Researcher: The target is a bacterial ThiamineS protein: MVQITVKLFATLRNNRFKVDIREYPEGTTVLQVAEDLEIPEEELAITMVNGILLDVKHVLQDGDTLALFPPVGGG

The starting antibody Fv is: VH: QITLKESGPTLVKPTQTLTLTCTFSGFSIATDPPFASWIRQPPGKALEWLALILDEDEKANNPSLKSRLTVTKDTSKNQVVLTMTNMDPVDTATYYCARARGSLYYGYWGQGTLVTVSS VL: DIQMTQSPSSLSTSVGDRVTITCRASQGIDNKLAWYQQKPGKAPKLLIYEASRLQSGVASRFSGSGSGTDFTFTISSLQPEDVATYFCQQYYIYPATFGQGTKLEIK

The two are predicted to dock like this:
Amino acid sequence: MVQITVKLFATLRNNRFKVDIREYPEGTTVLQVAEDLEIPEEELAITMVNGILLDVKHVLQDGDTLALFPPVGGG
Amino acid sequence: QITLKESGPTLVKPTQTLTLTCTFSGFSIATDPPFASWIRQPPGKALEWLALILDEDEKANNPSLKSRLTVTKDTSKNQVVLTMTNMDPVDTATYYCARARGSLYYGYWGQGTLVTVSS
Amino acid sequence: DIQMTQSPSSLSTSVGDRVTITCRASQGIDNKLAWYQQKPGKAPKLLIYEASRLQSGVASRFSGSGSGTDFTFTISSLQPEDVATYFCQQYYIYPATFGQGTKLEIK
């Protein structure tokens, strides 16, 4: 199991949380964490791990901080 | 409609610190993340990505510029601010602020401001 | 960093001609590629994102294709207002990087 600090931004916080600490199996990807949180992939515009911009296929490691940002809306 | 505008000095001497501001219109960065980048273009050369601020606590600088860059958010003025230390003539460029649209591709750009670094 | 190499560096052709510009990434970037148009003294304008998706308000004569490392930008029928420099940008990994551009002129 890996322990991940998950930060959600903007509308992703709605009916969820701002920051939470979660555990996942080793080999868990950013996309799999989003799926666990019921965030559709189209709602993931930008993902950061430990302050580094990474792809949704990136495999998370113990102690990582994951930040998820939604698309910039029109208007 | 969303617009961005860069402002700051147009002439800087070598070793000085450059401070540029990007003012947003059409939305408030107090309620919506800036999702902004600073990008520069030396005369006749390719664009170079400098720094990113998604929100106040989520920032990244181009590693090739090391710790020369600082980006901050000023919600009271609806601005993002770039500070770049130890300016050199090779840093002469047009500096743009741009807002990311769906990912780190940029649908909103300021007009740009030319900064010349010369004695 | 991912290097973006464009070809050709400049191109001179006639109104109505088909224009093709290529961009190669130094490693796979999936479809995380954007194309921009830049006119002298102006900021870049986003034309295409996700390699092939047309930005809203952009003319349908512009198109893009490719994935992985090899990408193509096409203007199906060149118009006078299309005189500009065109360049690609990857947004697959940090830092984002840009091609050096293709200057398009009408002869």

What is the site like?

Modeller: It spans the target's hydrophobic strand residues Phe9, Ile46, Met48 and Phe69 and loops carrying Leu53 and Val72, with charges at Lys7, Arg13, Asp55 and Lys57. All structures and binding effects here are computed predictions, not measurements. Binder residues are labelled heavy or light and numbered sequentially along each chain.

Researcher: The first round combines heavy E58M, R99L and S103V. How do you rate their effect on binding?

Modeller: The start has no reliable pose, so its contacts are unknown. The mutations are predicted to be harmful. This variant cannot be placed confidently either, leaving the cause open.

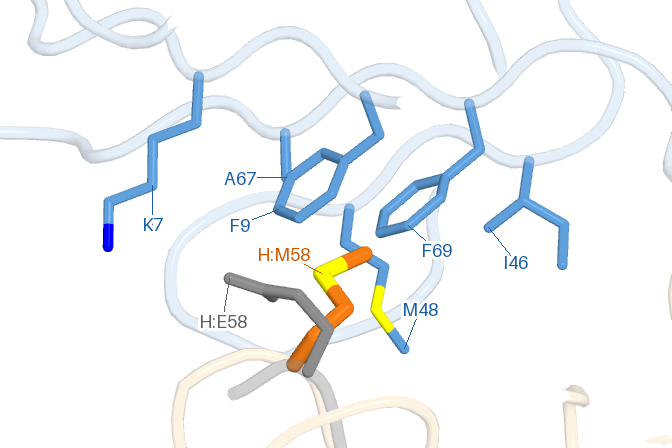
Heavy E58M with target Lys7, Phe9, Met48 and Phe69, showing the old side chain gray, the new one orange and target residues blue. Here and below, any dashes link polar atoms that lie close in one sampled model; some don't hold up in repeat predictions, and the text doesn't count them.

Researcher: From the start again, do heavy E58D, heavy G102L and light Y92F weaken binding?

Modeller: Yes, they are predicted to. The pose remains uncertain, so no contact explains it.

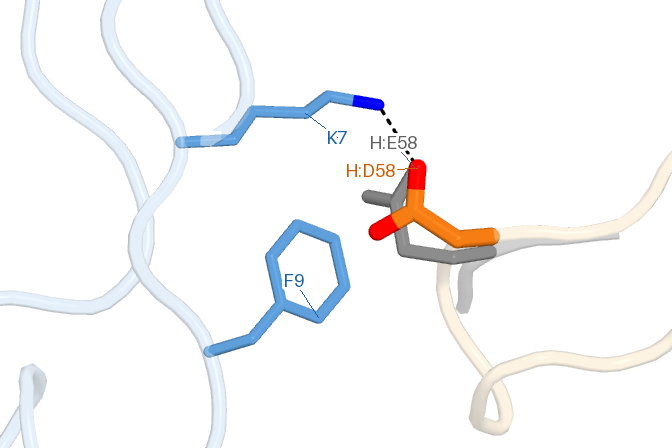
Heavy E58D with target Lys7 and Phe9, the old binder laid onto the new pose.

Researcher: Do heavy E58R and light Y92L make the starting binder stickier?

Modeller: No, less sticky in the prediction. One reverses a charge and the other removes an aromatic ring, but I cannot tell which matters, and no clear pose emerges.

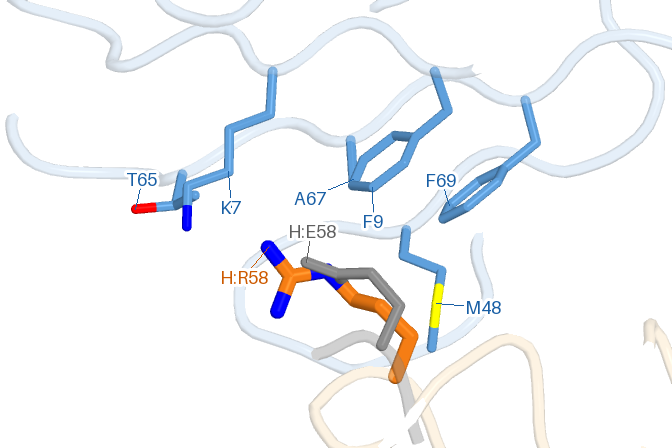
Heavy E58R with target Lys7, Phe9, Met48 and Phe69.

Researcher: After heavy L54F and light Y92W, how well does it bind?

Modeller: Less well than before, by prediction. Both side chains grow, but where they meet the target is unresolved. The start remains the running best.

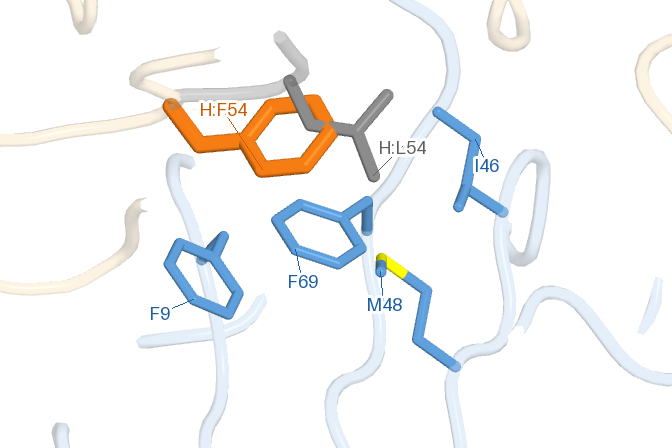
Heavy L54F with target Phe9, Ile46, Met48 and Phe69.

Researcher: How do you rate heavy L54Y with heavy R101I?

Modeller: Beneficial, the prediction says, and this becomes the running best. There is now a credible pose, with heavy Tyr54 in CDR-H2 against target Phe9 and Phe69, and heavy Ile101 in CDR-H3 grazing target Val72 and Gly73. Aromatic packing may help, as may removing the arginine's charge; the two cannot be separated.

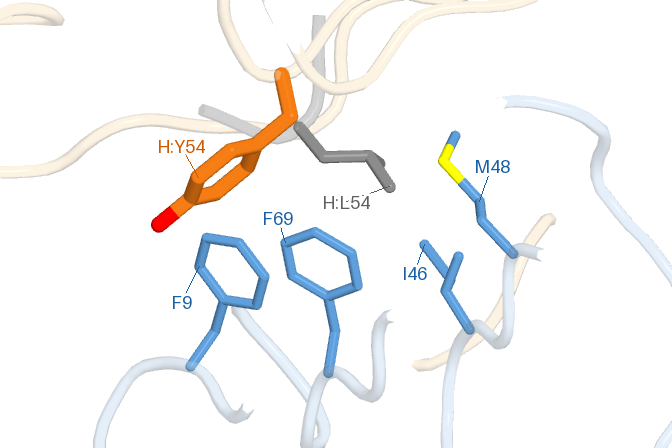
Heavy L54Y with target Phe9, Ile46, Met48 and Phe69.

Researcher: In CDR-H3, heavy Arg99 skims target Gly73 and Gly74, and heavy Ala100 just reaches target Val72. Do heavy R99V and A100Y weaken binding?

Modeller: Yes, predicted binding falls, and the pose becomes uncertain again. The tyrosine might crowd the loop, or the arginine might have supported its shape. Neither mutation is kept.

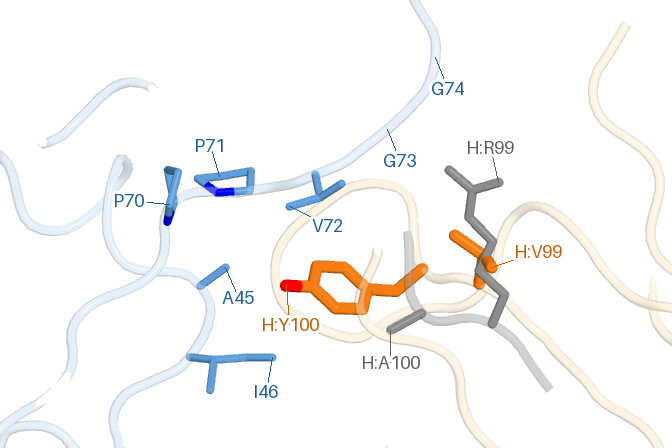
Heavy R99V and A100Y with target Pro71, Val72, Gly73 and Gly74.

Researcher: Light Tyr94, in CDR-L3, rests against target Leu53. Does light Y94G make the binder stickier?

Modeller: Yes, far stickier as modelled, and it joins the running best. Light Gly94 forms a backbone-to-backbone hydrogen bond with target Leu53, and light Ile93 now meets target Leu54, although heavy Phe35 leaves target Met48. Removing the ring probably lets the loop approach or bend enough for the backbones to pair.

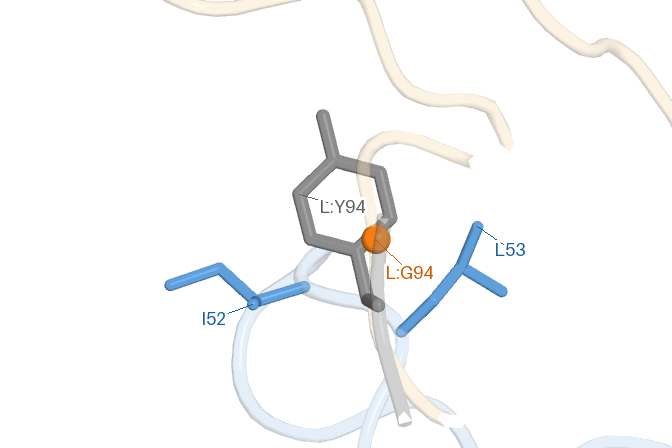
Light Y94G with target Ile52 and Leu53.

Researcher: Heavy Gly102 in CDR-H3 shares a backbone hydrogen bond with target Val72, and light Asp30 in CDR-L1 forms a salt bridge with target Lys57. After heavy G102A and light D30N, how well does it bind?

Modeller: It is expected to bind far less well, so both are dropped. The bond and the bridge disappear: heavy Ala102 leans on target Pro71, and light Asn30 finds no lasting partner. Heavy Phe35 also loses target Val72, and heavy Ser103 loses target Ala45. The added methyl may displace the loop, while neutral asparagine cannot replace a charge pair. Either could be responsible.

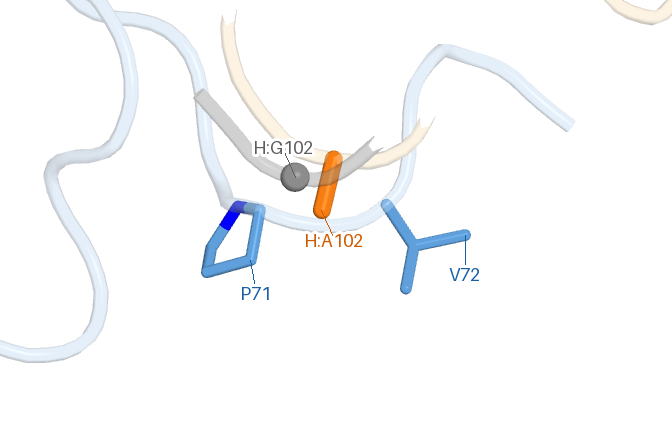
Heavy G102A with target Pro71 and Val72.

Researcher: Heavy Asp57 brushes target Lys7, heavy Leu104 sits against target Ile46 and Leu53, and light Tyr92 lies against target Asp55 and hydrogen-bonds to it. Rate heavy D57K, heavy L104D and light Y92L together.

Modeller: Very harmful to predicted binding, so the running best stands. Heavy Lys57 makes no stable contact, heavy Asp104 keeps only target Leu53, and light Leu92 touches target Asp55 without a hydrogen bond. The backbone bond from heavy Gly102 goes too. Putting a carboxylate on a hydrophobic patch is plausibly costly, as is losing the tyrosine hydroxyl, but no single cause is isolated.

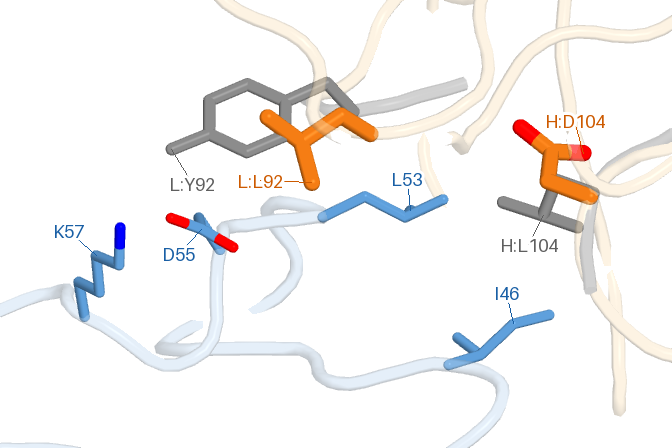
Light Y92L and heavy L104D with target Ile46, Leu53, Asp55 and Lys57.

Researcher: Heavy Phe35 in CDR-H1 contacts target Ile46, Phe69 and Val72. Heavy Glu58 in CDR-H2 lies along target Phe9 and Phe69 and forms a salt bridge with target Lys7. Do heavy F35Y and E58M weaken binding?

Modeller: Yes, the predicted loss is large, and the pair is set aside. Heavy Tyr35 retains only target Val72. Heavy Met58 spreads over target Phe9, Met48, Ala67 and Phe69 but cannot form the salt bridge. Extra hydrophobic contact may be a poor trade for that charge pair, though both mutations could contribute.

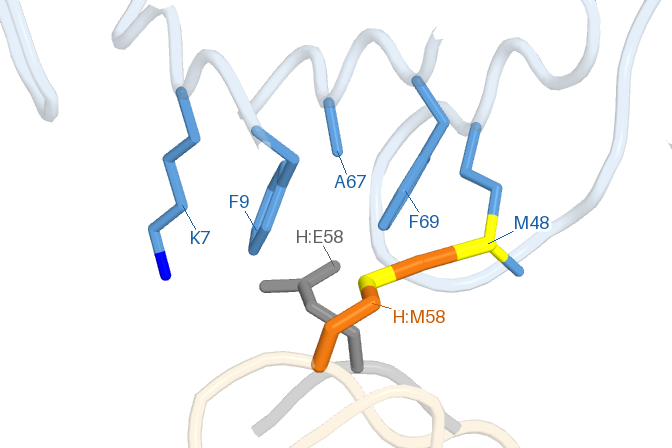
Heavy E58M with target Lys7, Phe9, Met48, Ala67 and Phe69.

Researcher: Heavy Arg99 now only grazes target Gly73. Does heavy R99A alone make the binder stickier?

Modeller: No, it is computed to be far less sticky, so the arginine stays. Heavy Ala99 has no persistent target contact, and heavy Trp49 and Leu52 both lose their hold on target Leu53. The arginine's own faint contact hardly explains such a drop. I infer that it helps organize the binding surface from within the antibody.

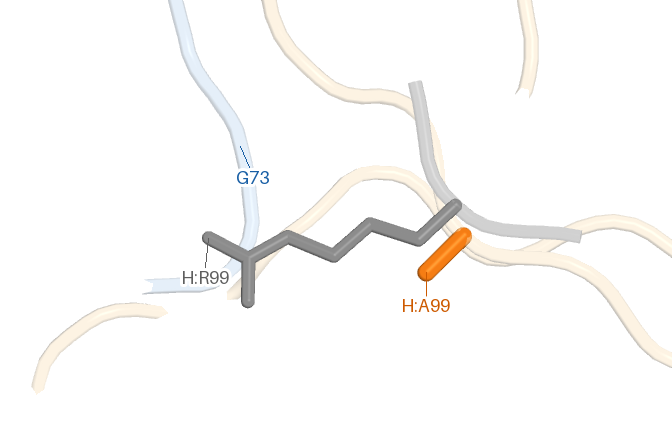
Heavy R99A with target Gly73.

Researcher: Heavy Phe35 still contacts target Ile46, Phe69 and Val72, with heavy Arg99 beside target Gly73. After heavy F35R and R99H, how well does it bind?

Modeller: Far less well, according to the prediction, and neither is kept. No dependable pose remains. A charge facing hydrophobic residues could be at fault, or histidine may fail to provide the arginine's proposed support.

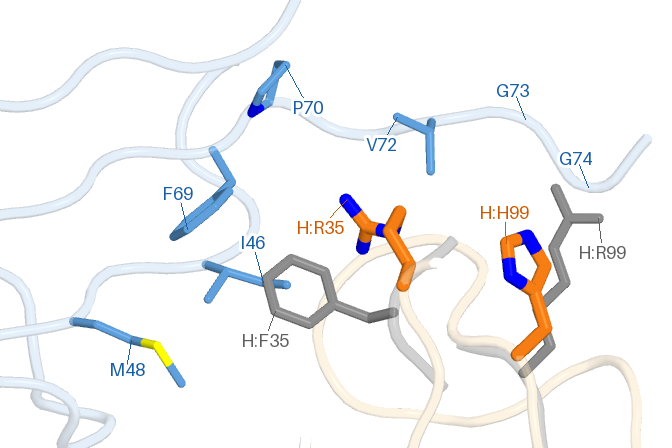
Heavy F35R and R99H with target Ile46, Phe69, Val72 and Gly73.

Researcher: Heavy Tyr54 rests on target Phe9 and Phe69. Heavy Ala60 lightly touches target Met48 and Gly51, as heavy Ile101 does target Val72. How do you rate heavy Y54L, A60S and I101V?

Modeller: Beneficial in the prediction, and all three enter the running best. Heavy Leu54, the starting residue restored, fits against target Ile46, Met48 and Phe69. Heavy Ser60 hydrogen-bonds to the backbone of target Gly51, while heavy Val101 still only skims target Val72. The new hydroxyl and the leucine's fit are both plausible contributors, but the gain belongs to the set.

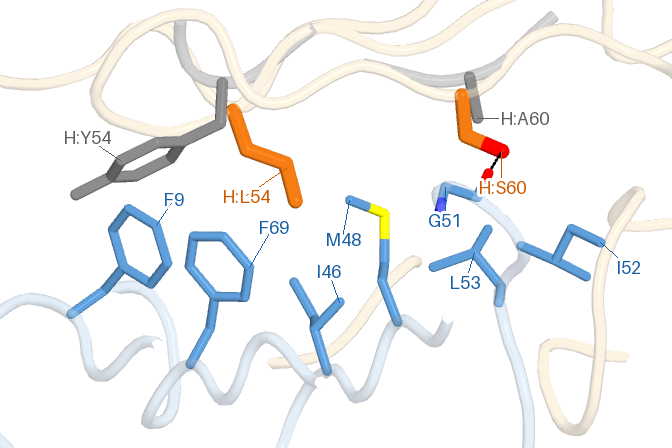
Heavy Y54L and A60S with target Phe9, Ile46, Met48, Gly51 and Phe69.

Researcher: Heavy Phe35 keeps its contacts with target Ile46, Phe69 and Val72, while light Ala96 in CDR-L3 has no regular target partner. Do heavy F35Y and light A96L weaken binding?

Modeller: No, they are predicted to strengthen it, and both are carried forward. Light Leu96 reaches target Leu53, perhaps filling space that alanine leaves empty. Heavy Tyr35 again contacts only target Val72. Since heavy F35Y appears in both a losing and a winning pair, its own effect is unclear.

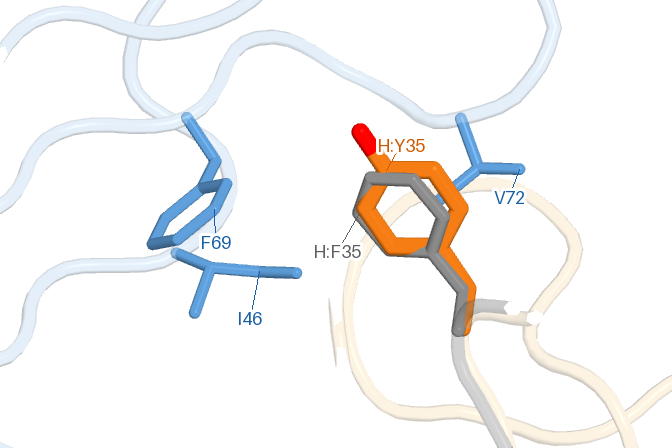
Heavy F35Y with target Ile46, Phe69 and Val72.

Researcher: Heavy Tyr35 sits on target Val72, and heavy Glu58 still bridges to target Lys7 beside target Phe9 and Phe69. Do heavy Y35L and E58W make the binder stickier?

Modeller: No, much less sticky as modelled, so the running best holds. Heavy Leu35 keeps target Val72, and heavy Trp58 covers target Lys7, Phe9, Ala67 and Phe69 without a salt bridge. Heavy Asp55 loses both target phenylalanines, and heavy Trp49 loses target Leu53. This again suggests that the charge pair matters, and the bulky ring may also displace its neighbours.

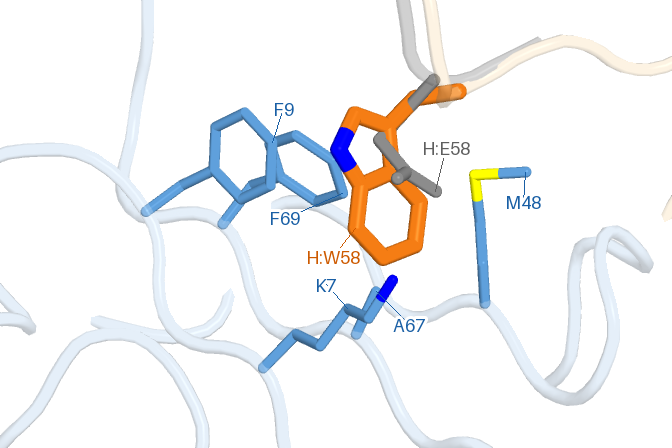
Heavy E58W with target Lys7, Phe9, Ala67 and Phe69.

Researcher: Heavy Ala100 makes only glancing contact with target Val72. After heavy A100L, how well does it bind?

Modeller: About as well as before, by prediction, so alanine stays. Heavy Leu100 settles against target Val72, and heavy Tyr35 gains target Phe69 while heavy Asp55 loses it. These shifts may cancel out.

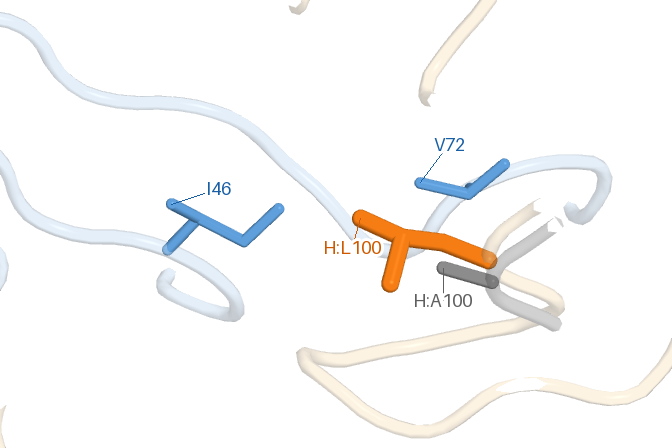
Heavy A100L with target Ile46 and Val72.

Researcher: Which design is best overall?

Modeller: The one carrying heavy F35Y, A60S and R101V with light Y94G and A96L, relative to the start: VH: QITLKESGPTLVKPTQTLTLTCTFSGFSIATDPPYASWIRQPPGKALEWLALILDEDEKSNNPSLKSRLTVTKDTSKNQVVLTMTNMDPVDTATYYCARAVGSLYYGYWGQGTLVTVSS VL: DIQMTQSPSSLSTSVGDRVTITCRASQGIDNKLAWYQQKPGKAPKLLIYEASRLQSGVASRFSGSGSGTDFTFTISSLQPEDVATYFCQQYYIGPLTFGQGTKLEIK

It is predicted to bind far better than the start, with a confidently modelled interface.

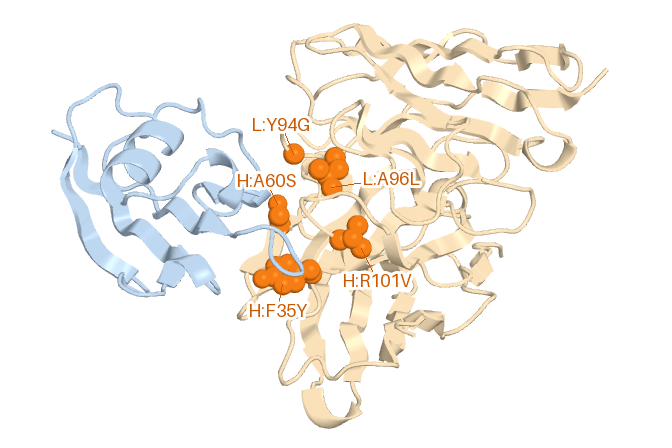
The whole final complex, with the target pale blue, the binder pale orange and side chains that differ from the start as orange spheres.

Researcher: What does this target want from a binder?

Modeller: The predictions favor hydrophobic side chains around target Leu53, supplied by heavy Trp49, Leu52 and Leu104 and light Leu96. Heavy Leu54 covers target Ile46 and Phe69, and an aromatic residue at heavy 35 meets target Val72. They also favor glycine where backbones pair: at light 94, a large gain by itself, and probably at heavy 102. Small hydroxyl-bearing residues, heavy Ser60 and Ser103, bond to the target backbone at Gly51 and Ala45.

Acidic residues answer the target's positive charges: heavy Glu58 pairs with target Lys7, heavy Glu56 with target Arg13, and light Asp30 with target Lys57. Light Tyr92 adds a hydrogen bond to target Asp55.

The predictions favor keeping heavy Arg99 despite its minimal contact. With less certainty, because the mutations come in groups, they argue against trading salt bridges for neutral or bulky side chains, enlarging heavy Gly102, or placing a charge at heavy 35 or 104.